The binder covers a largely helical face of an anti-sigma factor antagonist from Micromonosporaceae, where exposed hydrophobic side chains lie beside a pair of arginines. Every effect on binding described here, like every structure, comes from computation and not from experiment.

Target sequence: MTSINGRWSHRICRDGATATVALSGELDMTADPALTALLTAELDHPGTEEVRADLHAVTFIDSWTISTLVRTYRAAHAGGRRFVVTQPHGHVRRVLDVAGVLATLTAPPA

Starting sequence of the 68-residue minibinder: QSIEELIKEFAENSEWKAELANELMRLLKQGFSERAVRGLLNFLDEVSQLEGFDYDKFKEFLRFLKSQ

The two are predicted to dock like this:
């Protein structure tokens, strides 16, 4: 599914209690509110215990989008579910690391 | 509501938030866009609520962004 502005897209794959949202392209504040709604809808899907945001195809992320990921993480954990970021790389991984949220967002399930 | 007003509201009645608010205001004066500073303020609001938040780490993040 490609966004209205064509800068990013997503695919959703479900396996049991895990939903994986594979994101692609460039994520900045113009991805919201669609990105927030997407991640929230997967967390709220009946039977879902974990949502994975897979960033293997994401080439850019800004501070606004990092805040969206942190907010989604906080909401998931408050509701007794898991939200985890998988496969950040290159500049995206470095930005998350310097921002101090890489370990938190990529932590394996307890 | 202007970014300057949002930054001042963030800092209200908190010394450590006031220090970070001053850093965000300096970014505006240095030519960072309102959009970029809004993203940083929103990010700061979210991460400050995480267990183990370290505002010195946020200051390091700002220095990193300035070097870009």
């Amino acid at each position: 599914m490609t966004s209205i502005n064509g800068r990013w897209s997503h695919r959703i794959c479900r396996d049991g209690a895990t939903a994986t949202v594979a994101l692609s392209g460039e994520l900045d504040m113009t991805a919201d509110p669609a990105l927030t709604a997407l991640l929230t809808a997967e967390l709220d899907h009946p039977g879902t215990e974990e949502v994975r945001a897979d960033l293997h195809a994401v080439t850019f992320i800004d501070s606004w989008t990092i805040s969206t990921l942190v907010r989604t993480y906080r909401a998931a954990h408050a509701g007794g579910r898991r939200f985890v970021v998988t496969q950040p790389h290159g500049h995206v991984r470095r930005v998350l690391d310097v921002a101090g949220v890489l370990a938190t967002l990529t932590a394996p399930p307890a | 509501q202007s970014i300057e007003e949002l930054i001042k509201e963030f800092a209200e009645n908190s010394e450590w938030k006031a220090e970070l608010a001053n850093e965000l205001m300096r970014l505006l004066k240095q030519g960072f866009s309102e959009r970029a500073v809004r993203g940083l303020l929103n990010f700061l609001d979210e991460v400050s609520q995480l267990e183990g938040f370290d505002y010195d780490k946020f200051k390091e993040f700002l220095r990193f962004l300035k070097s870009q």

The binder's third helix runs from the target's Met29, past Ser63, Trp64 and Ile66, to Val70, Arg71 and Arg74. Its fourth helix covers the target's Arg94 to Gly100. Each mutant is compared with the parent sequence, the best design so far, and all edits are to the binder.

Arg35Glu + Asn42Thr + Glu60Lys + Phe61Asp has a strongly negative predicted effect. No reliable complex emerges, so only the old contacts are informative. The binder's Phe61 rests on the target's Val98 and Ala99, and burying a carboxylate there would be costly, though any of the edits could contribute.

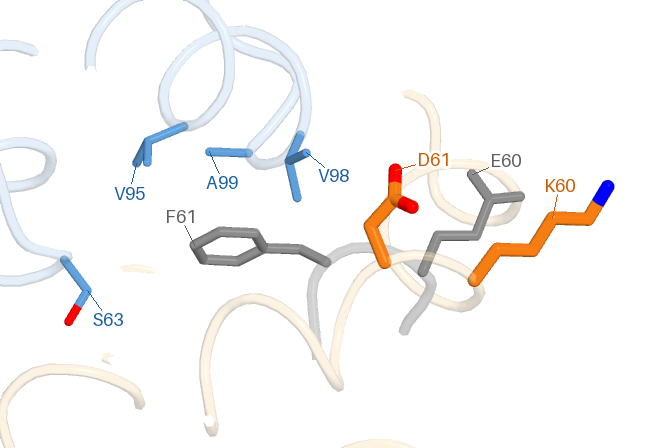
Phe61Asp and Glu60Lys near the target's Ser63, Val95, Val98 and Ala99, with old side chains in gray, new ones in orange and target residues in blue. These views use one predicted model apiece and draw its polar contacts as dashes; the text counts only contacts that most of the models share.

With Arg35His + Asn42Tyr + Leu50Arg + Glu60Asp, computed binding goes down sharply and the binder's placement becomes uncertain. In the parent sequence, the loop residue Leu50 nestles against the target's Val70, Tyr73 and Arg74. An arginine there would bring like charges together, one possible cause among several.

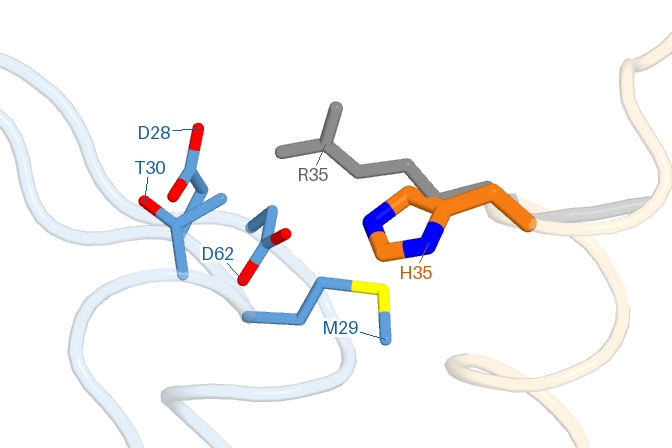
Arg35His, overlaid on the parent's pose, with the target's Asp28, Met29, Thr30 and Asp62.

Lys57Arg is predicted to be tolerated, with no real gain. This fourth-helix position trades contact with the target's Gly100 for a hydrogen bond to the backbone of Asp97, while the binder's Arg35 loses its salt bridge to Asp28. The changes may offset each other, and the starting design stays the parent.

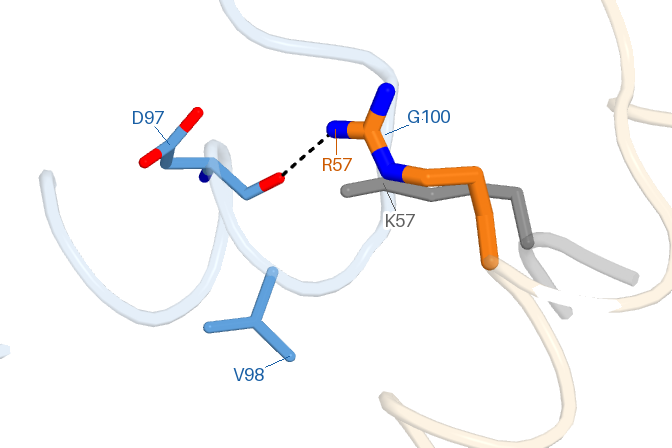
Lys57Arg beside the target's Asp97, Val98 and Gly100.

Leu40Tyr + Glu46Gln + Leu50Tyr + Phe61Leu is predicted to be highly damaging, and yields no dependable pose. The binder's Glu46, in the third helix, pairs with the target's Arg71 and Arg74, which neutral glutamine cannot do as a salt bridge. The other edits reshape hydrophobic contacts, so the blame cannot be assigned.

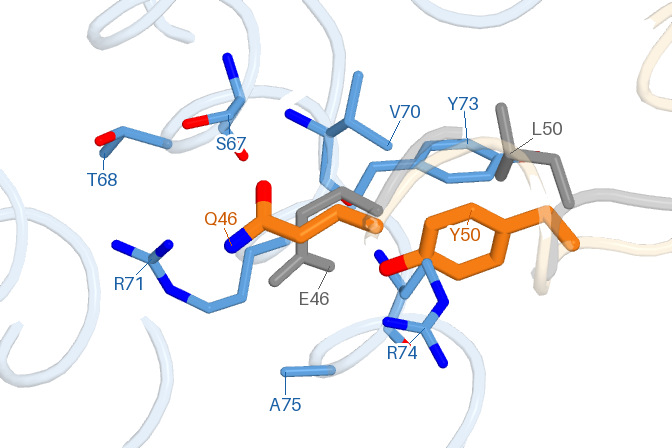
Glu46Gln and Leu50Tyr, overlaid on the parent's pose, near the target's Ser67, Val70, Arg71, Tyr73 and Arg74.

For Arg35Lys + Arg38Tyr + Leu40Phe + Phe64Trp, the predicted effect is very negative. The model settles on no clear arrangement. Crowding is plausible, since larger rings replace the binder's Leu40, against the target's Ser63, and Phe64, against Arg94, Val95 and Val98.

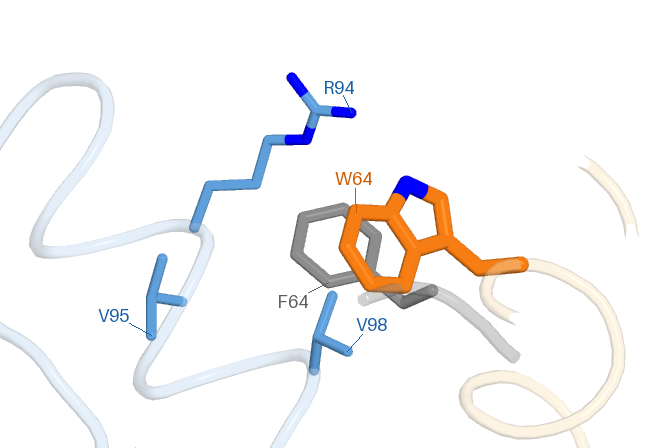
Phe64Trp with the target's Arg94, Val95 and Val98.

Computed binding goes down with Arg35His + Gln49Asp, both in the third helix. Histidine keeps contact with the target's Met29 and reaches Trp64, but gives up the Asp28 salt bridge. The binder's Gln49 hydrogen-bonds to the target's Arg74 and lies along it, whereas the shorter aspartate only grazes it, despite its complementary charge.

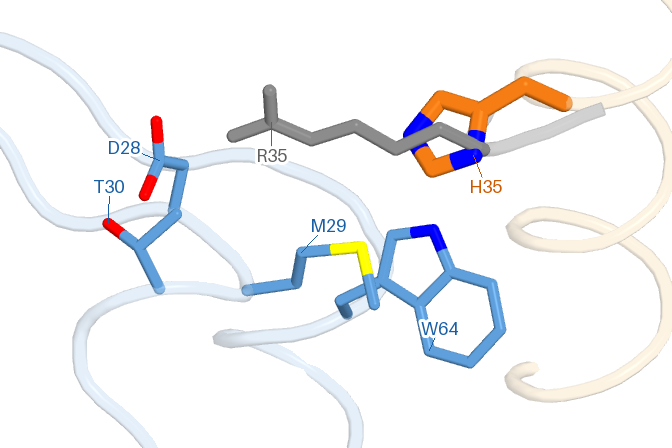
Arg35His among the target's Asp28, Met29, Thr30 and Trp64.

Arg38Leu + Gln49Asn is predicted to be damaging. Binder position 38 only brushes the target's Trp64, before and after. Asparagine still leans on the target's Arg74 but loses the hydrogen bond, which suggests that shortening the side chain at 49 carries a cost.

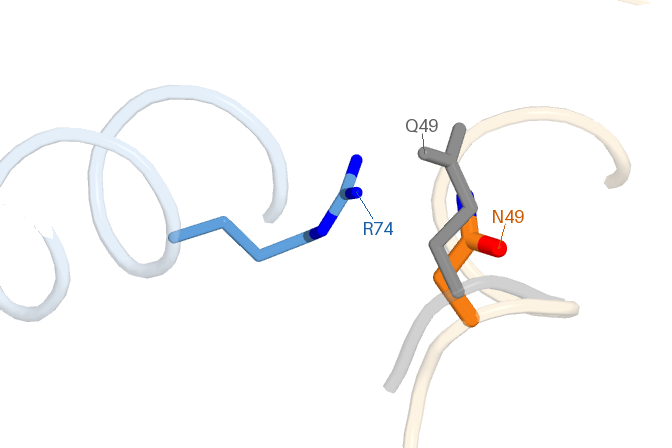
Gln49Asn next to the target's Arg74.

The predicted effect of Phe43Asn + Glu46Asn + Glu60Met + Phe64Asn is severely negative, with no trustworthy structure of the complex. The binder's Phe43, which covers the target's Ser63, Ile66 and Ala99, turns polar, as does Phe64, and the Glu46 charge disappears. Losing so much together says little about any one position.

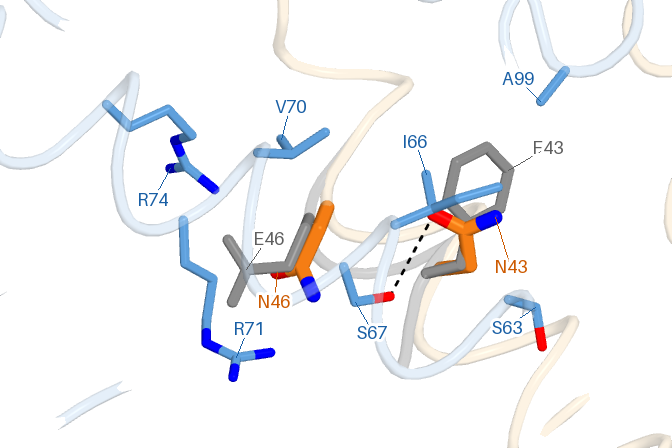
Phe43Asn and Glu46Asn with the target's Ser63, Ile66, Ser67, Val70, Arg71, Arg74 and Ala99.

Arg35Asn + Phe43Leu + Gln49Lys + Leu50Ile leaves computed binding about level and is not carried forward. Asn35 swaps the Asp28 salt bridge for a backbone hydrogen bond with the target's Trp64. Leu43 stays on the target's Ile66 and Ile50 on Val70, while Lys49 puts a like charge beside Arg74. Neither the salt bridge at 35 nor the ring at 43 seems essential.

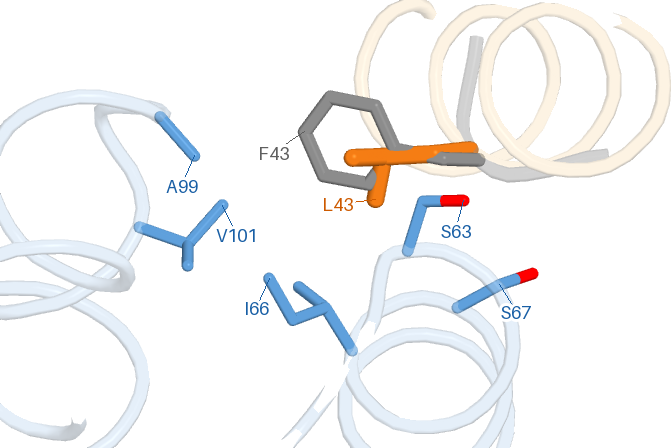
Phe43Leu near the target's Ser63, Ile66, Ser67, Ala99 and Val101.

Lys57Arg + Phe61Tyr is predicted to be advantageous and becomes the parent sequence. Tyrosine keeps the ring against the target's Val98 and Ala99 and adds a hydrogen bond to Ser63. Arg57 hardly meets the target here and made no difference alone, so the tyrosine is the likelier source of the gain.

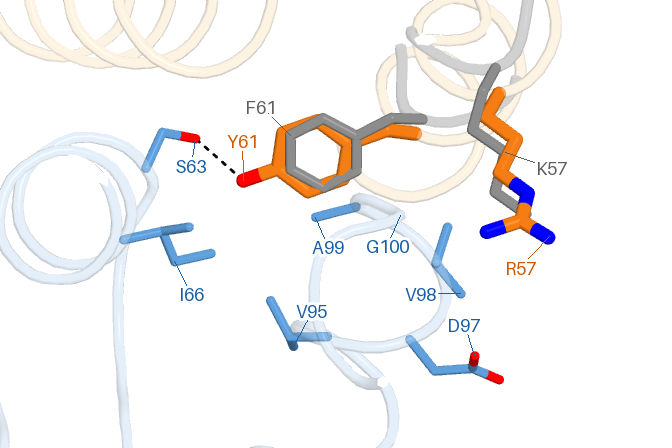
Phe61Tyr and Lys57Arg with the target's Ser63, Ile66, Val95 and Asp97 to Gly100.

Tyr61Met sends computed binding far down, leaving no credible pose. Methionine is hydrophobic, but it has neither the hydroxyl for the target's Ser63 nor a flat ring for Val98 and Ala99. Because phenylalanine also supports a complex, the ring is probably the greater loss.

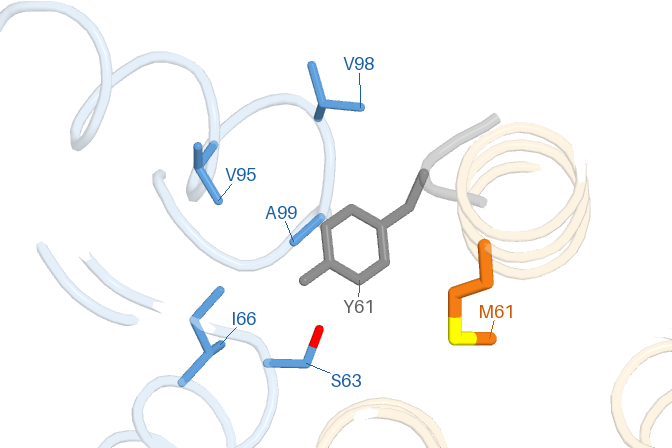
Tyr61Met, overlaid on the parent's pose, with the target's Ser63, Ile66, Val95, Val98 and Ala99.

Gly39Ile + Asn42Thr + Arg57Asn + Gln68Trp has a large negative predicted effect, and the binder finds no definite position. Its Gly39 sits where the third helix passes the target's Ser63 and Trp64, so a branched side chain might wedge the helices apart. The accompanying edits leave that unproven.

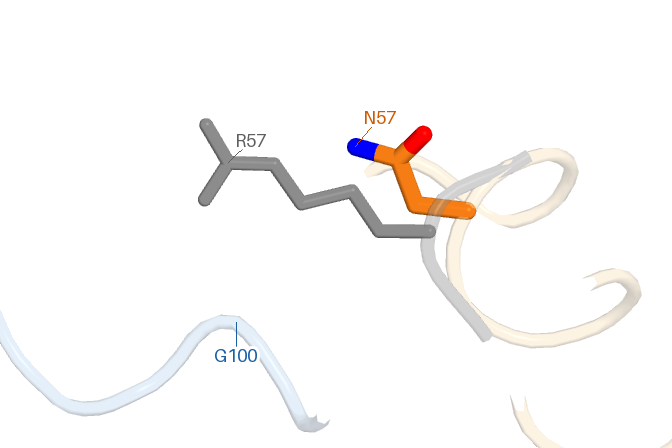
Arg57Asn, overlaid on the parent's pose, beside the target's Gly100.

Gln49Asp + Arg57Leu is predicted to be very damaging. No convincing complex is modelled. The binder gives up the glutamine that bonds to the target's Arg74 and a positive charge near Asp97, but Arg57's faint contacts in the parent do little to explain so large a drop.

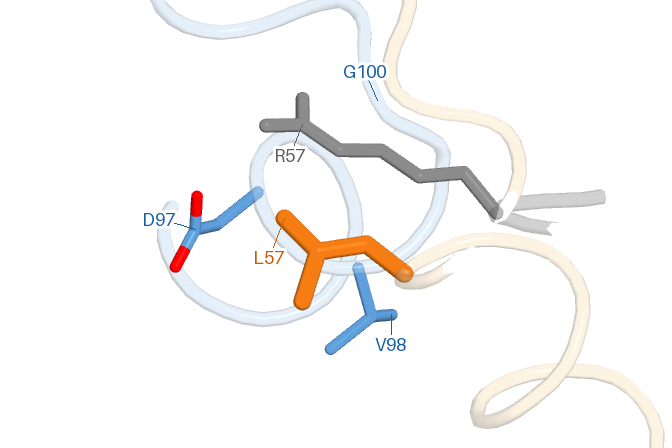
Arg57Leu near the target's Asp97, Val98 and Gly100.

With Gln49Trp, computed binding goes down steeply and the pose is unresolved. Tryptophan can stack on arginine, yet here it is no substitute for the glutamine on the target's Arg74. Since flexible lysine was tolerated in an earlier combination, rigid bulk is a likelier problem than the missing hydrogen bond.

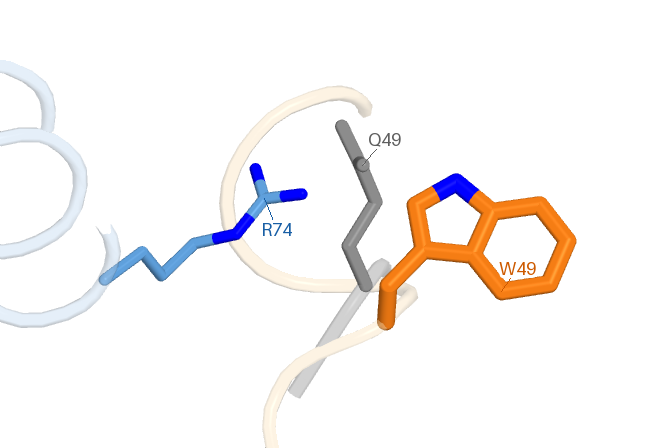
Gln49Trp beside the target's Arg74.

The predicted effect of Phe53Tyr is positive, and this mutant becomes the parent sequence. Phe53, in the loop before the binder's fourth helix, has no consistent contact with the target. Tyrosine hydrogen-bonds to the backbone of the target's Ala99 and lies against Gly100. The added hydroxyl apparently lets the loop reach an exposed stretch of main chain.

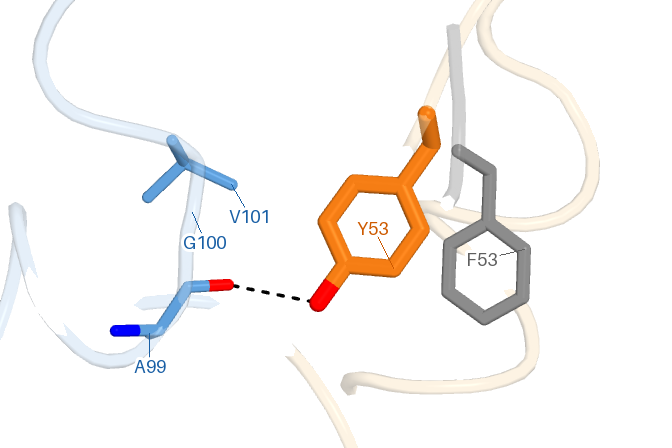
Phe53Tyr with the target's Ala99, Gly100 and Val101.

Glu46Leu + Gln49Asp is predicted to be strongly damaging. Leucine retains the packing on the target's Ser67, Val70 and Arg71 but forfeits the salt bridges to Arg71 and Arg74. Asp49 does pair with Arg74 this time, so a charge moved one helical turn along appears to be a poor replacement.

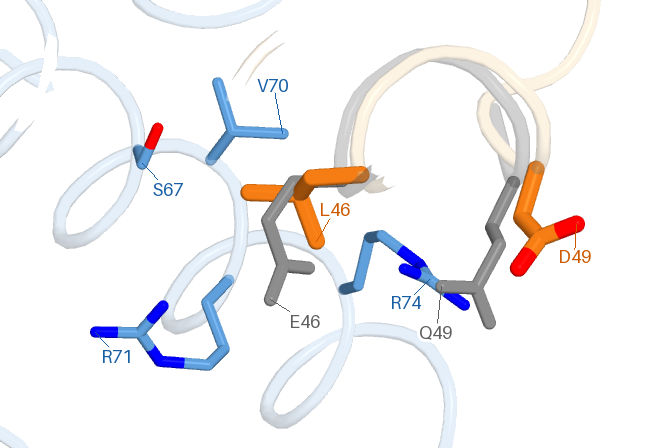
Glu46Leu and Gln49Asp facing the target's Ser67, Val70, Arg71 and Arg74.

Arg35Ile + Arg57Ser + Glu60Ile + Leu65Ser lowers computed binding. In the current parent, Arg57 forms a salt bridge and a hydrogen bond with the target's Asp97, and serine keeps neither. Ile35 drops the Asp28 salt bridge, and the binder's Tyr61 loses its bond to Ser63. These polar losses could together account for the decline.

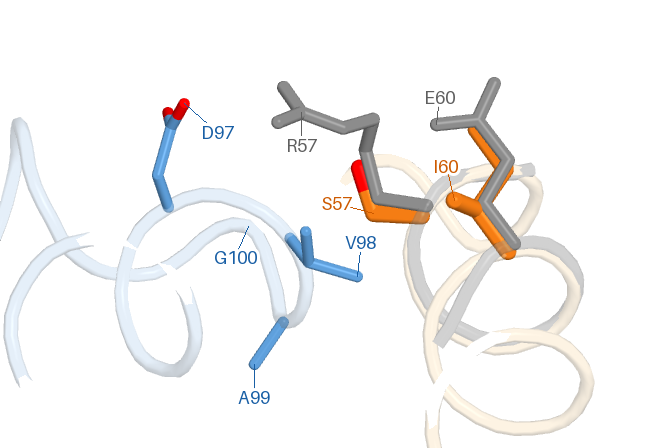
Arg57Ser and Glu60Ile near the target's Asp97, Val98, Ala99 and Gly100.

Arg35Asp + Arg38Gln + Phe43Ala + Gln49Glu has a positive predicted effect and becomes the parent sequence. Asp35 exchanges the Asp28 salt bridge for a backbone hydrogen bond with the target's Trp64, against which Gln38 now packs. Ala43 lies on the target's Ile66 and Ser67, and Tyr61 gains contact with Ile66 while releasing Ser63. Glu49 rests on Arg74 without a salt bridge. The smaller residue at 43 may let the helices seat closer, and the added negative charge may suit the target's arginines, but no edit is isolated.

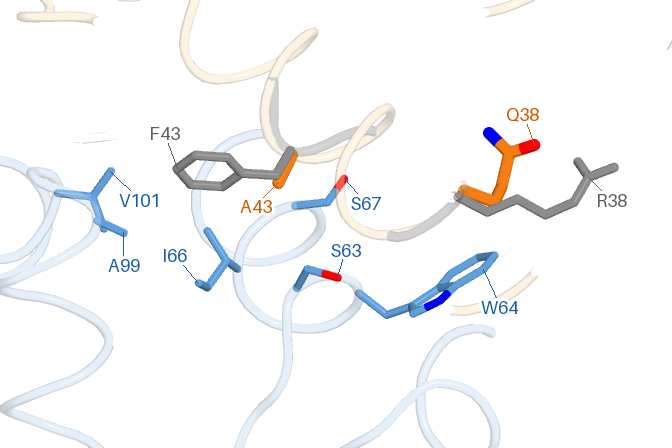
Phe43Ala and Arg38Gln with the target's Ser63, Trp64, Ile66, Ser67, Ala99 and Val101.

Computed binding goes down with Glu46Leu + Glu49Gln. Gln49 recovers its hydrogen bond to the target's Arg74, but Leu46 loses the salt bridges and the contact with Val70, and the binder's Ala43 no longer packs on Ile66. Removing negative charge opposite the arginines is the likely cause.

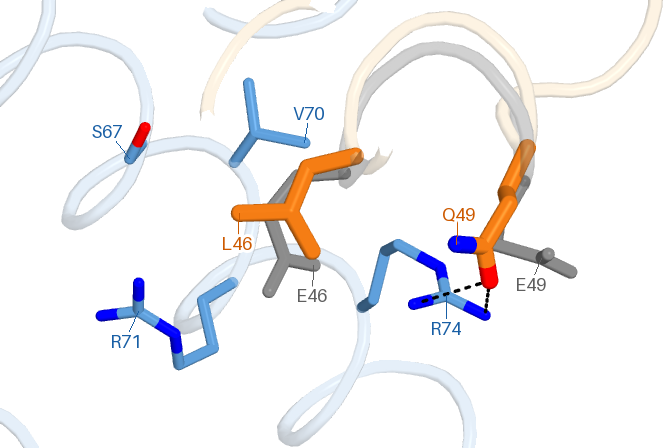
Glu46Leu and Glu49Gln opposite the target's Ser67, Val70, Arg71 and Arg74.

The best design overall carries Arg35Asp + Arg38Gln + Phe43Ala + Gln49Glu + Phe53Tyr + Lys57Arg + Phe61Tyr. Its predicted binding is far better than that of the start, and its interface is modelled with confidence.

Final sequence: QSIEELIKEFAENSEWKAELANELMRLLKQGFSEDAVQGLLNALDEVSELEGYDYDRFKEYLRFLKSQ

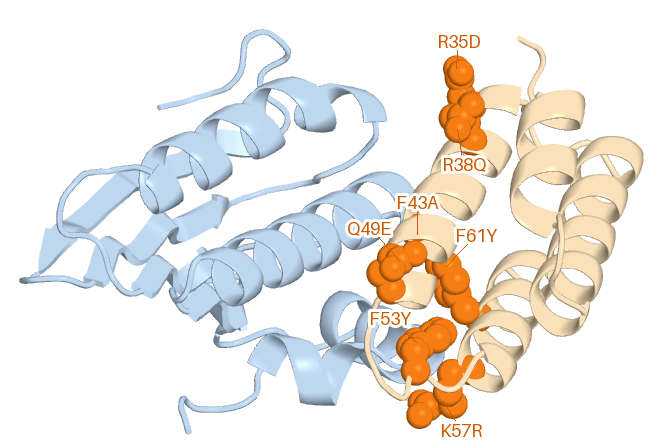
The whole final complex, with the target in pale blue, the binder in pale orange and the side chains that differ from the start as orange spheres.

For this target, the predictions favor a glutamate at binder position 46, between the target's Arg71 and Arg74. Every mutant that replaces it fares worse, although each has other edits too. Beside it, position 49 does best with a long, flexible polar residue such as glutamate or glutamine. Tryptophan is disfavored there, as is every combination containing aspartate or asparagine at 49.

Over the target's Val98 and Ala99, the predictions favor an aromatic ring at 61, preferably tyrosine, and not methionine. Tyrosine at 53 adds a bond to the target's backbone, and arginine at 57 can engage Asp97, though it brings no gain alone. The better designs also keep Phe64 on the target's Val95 and Val98, and Val47 and Leu50 on Val70.

Along the target's Ser63 to Ser67, small residues, glycine at 39 and alanine at 43, are compatible with the best predicted binding, and the salt bridge from position 35 to Asp28 is dispensable. The main things to avoid are losing the charge at 46, losing the ring at 61 and adding rigid bulk at 49.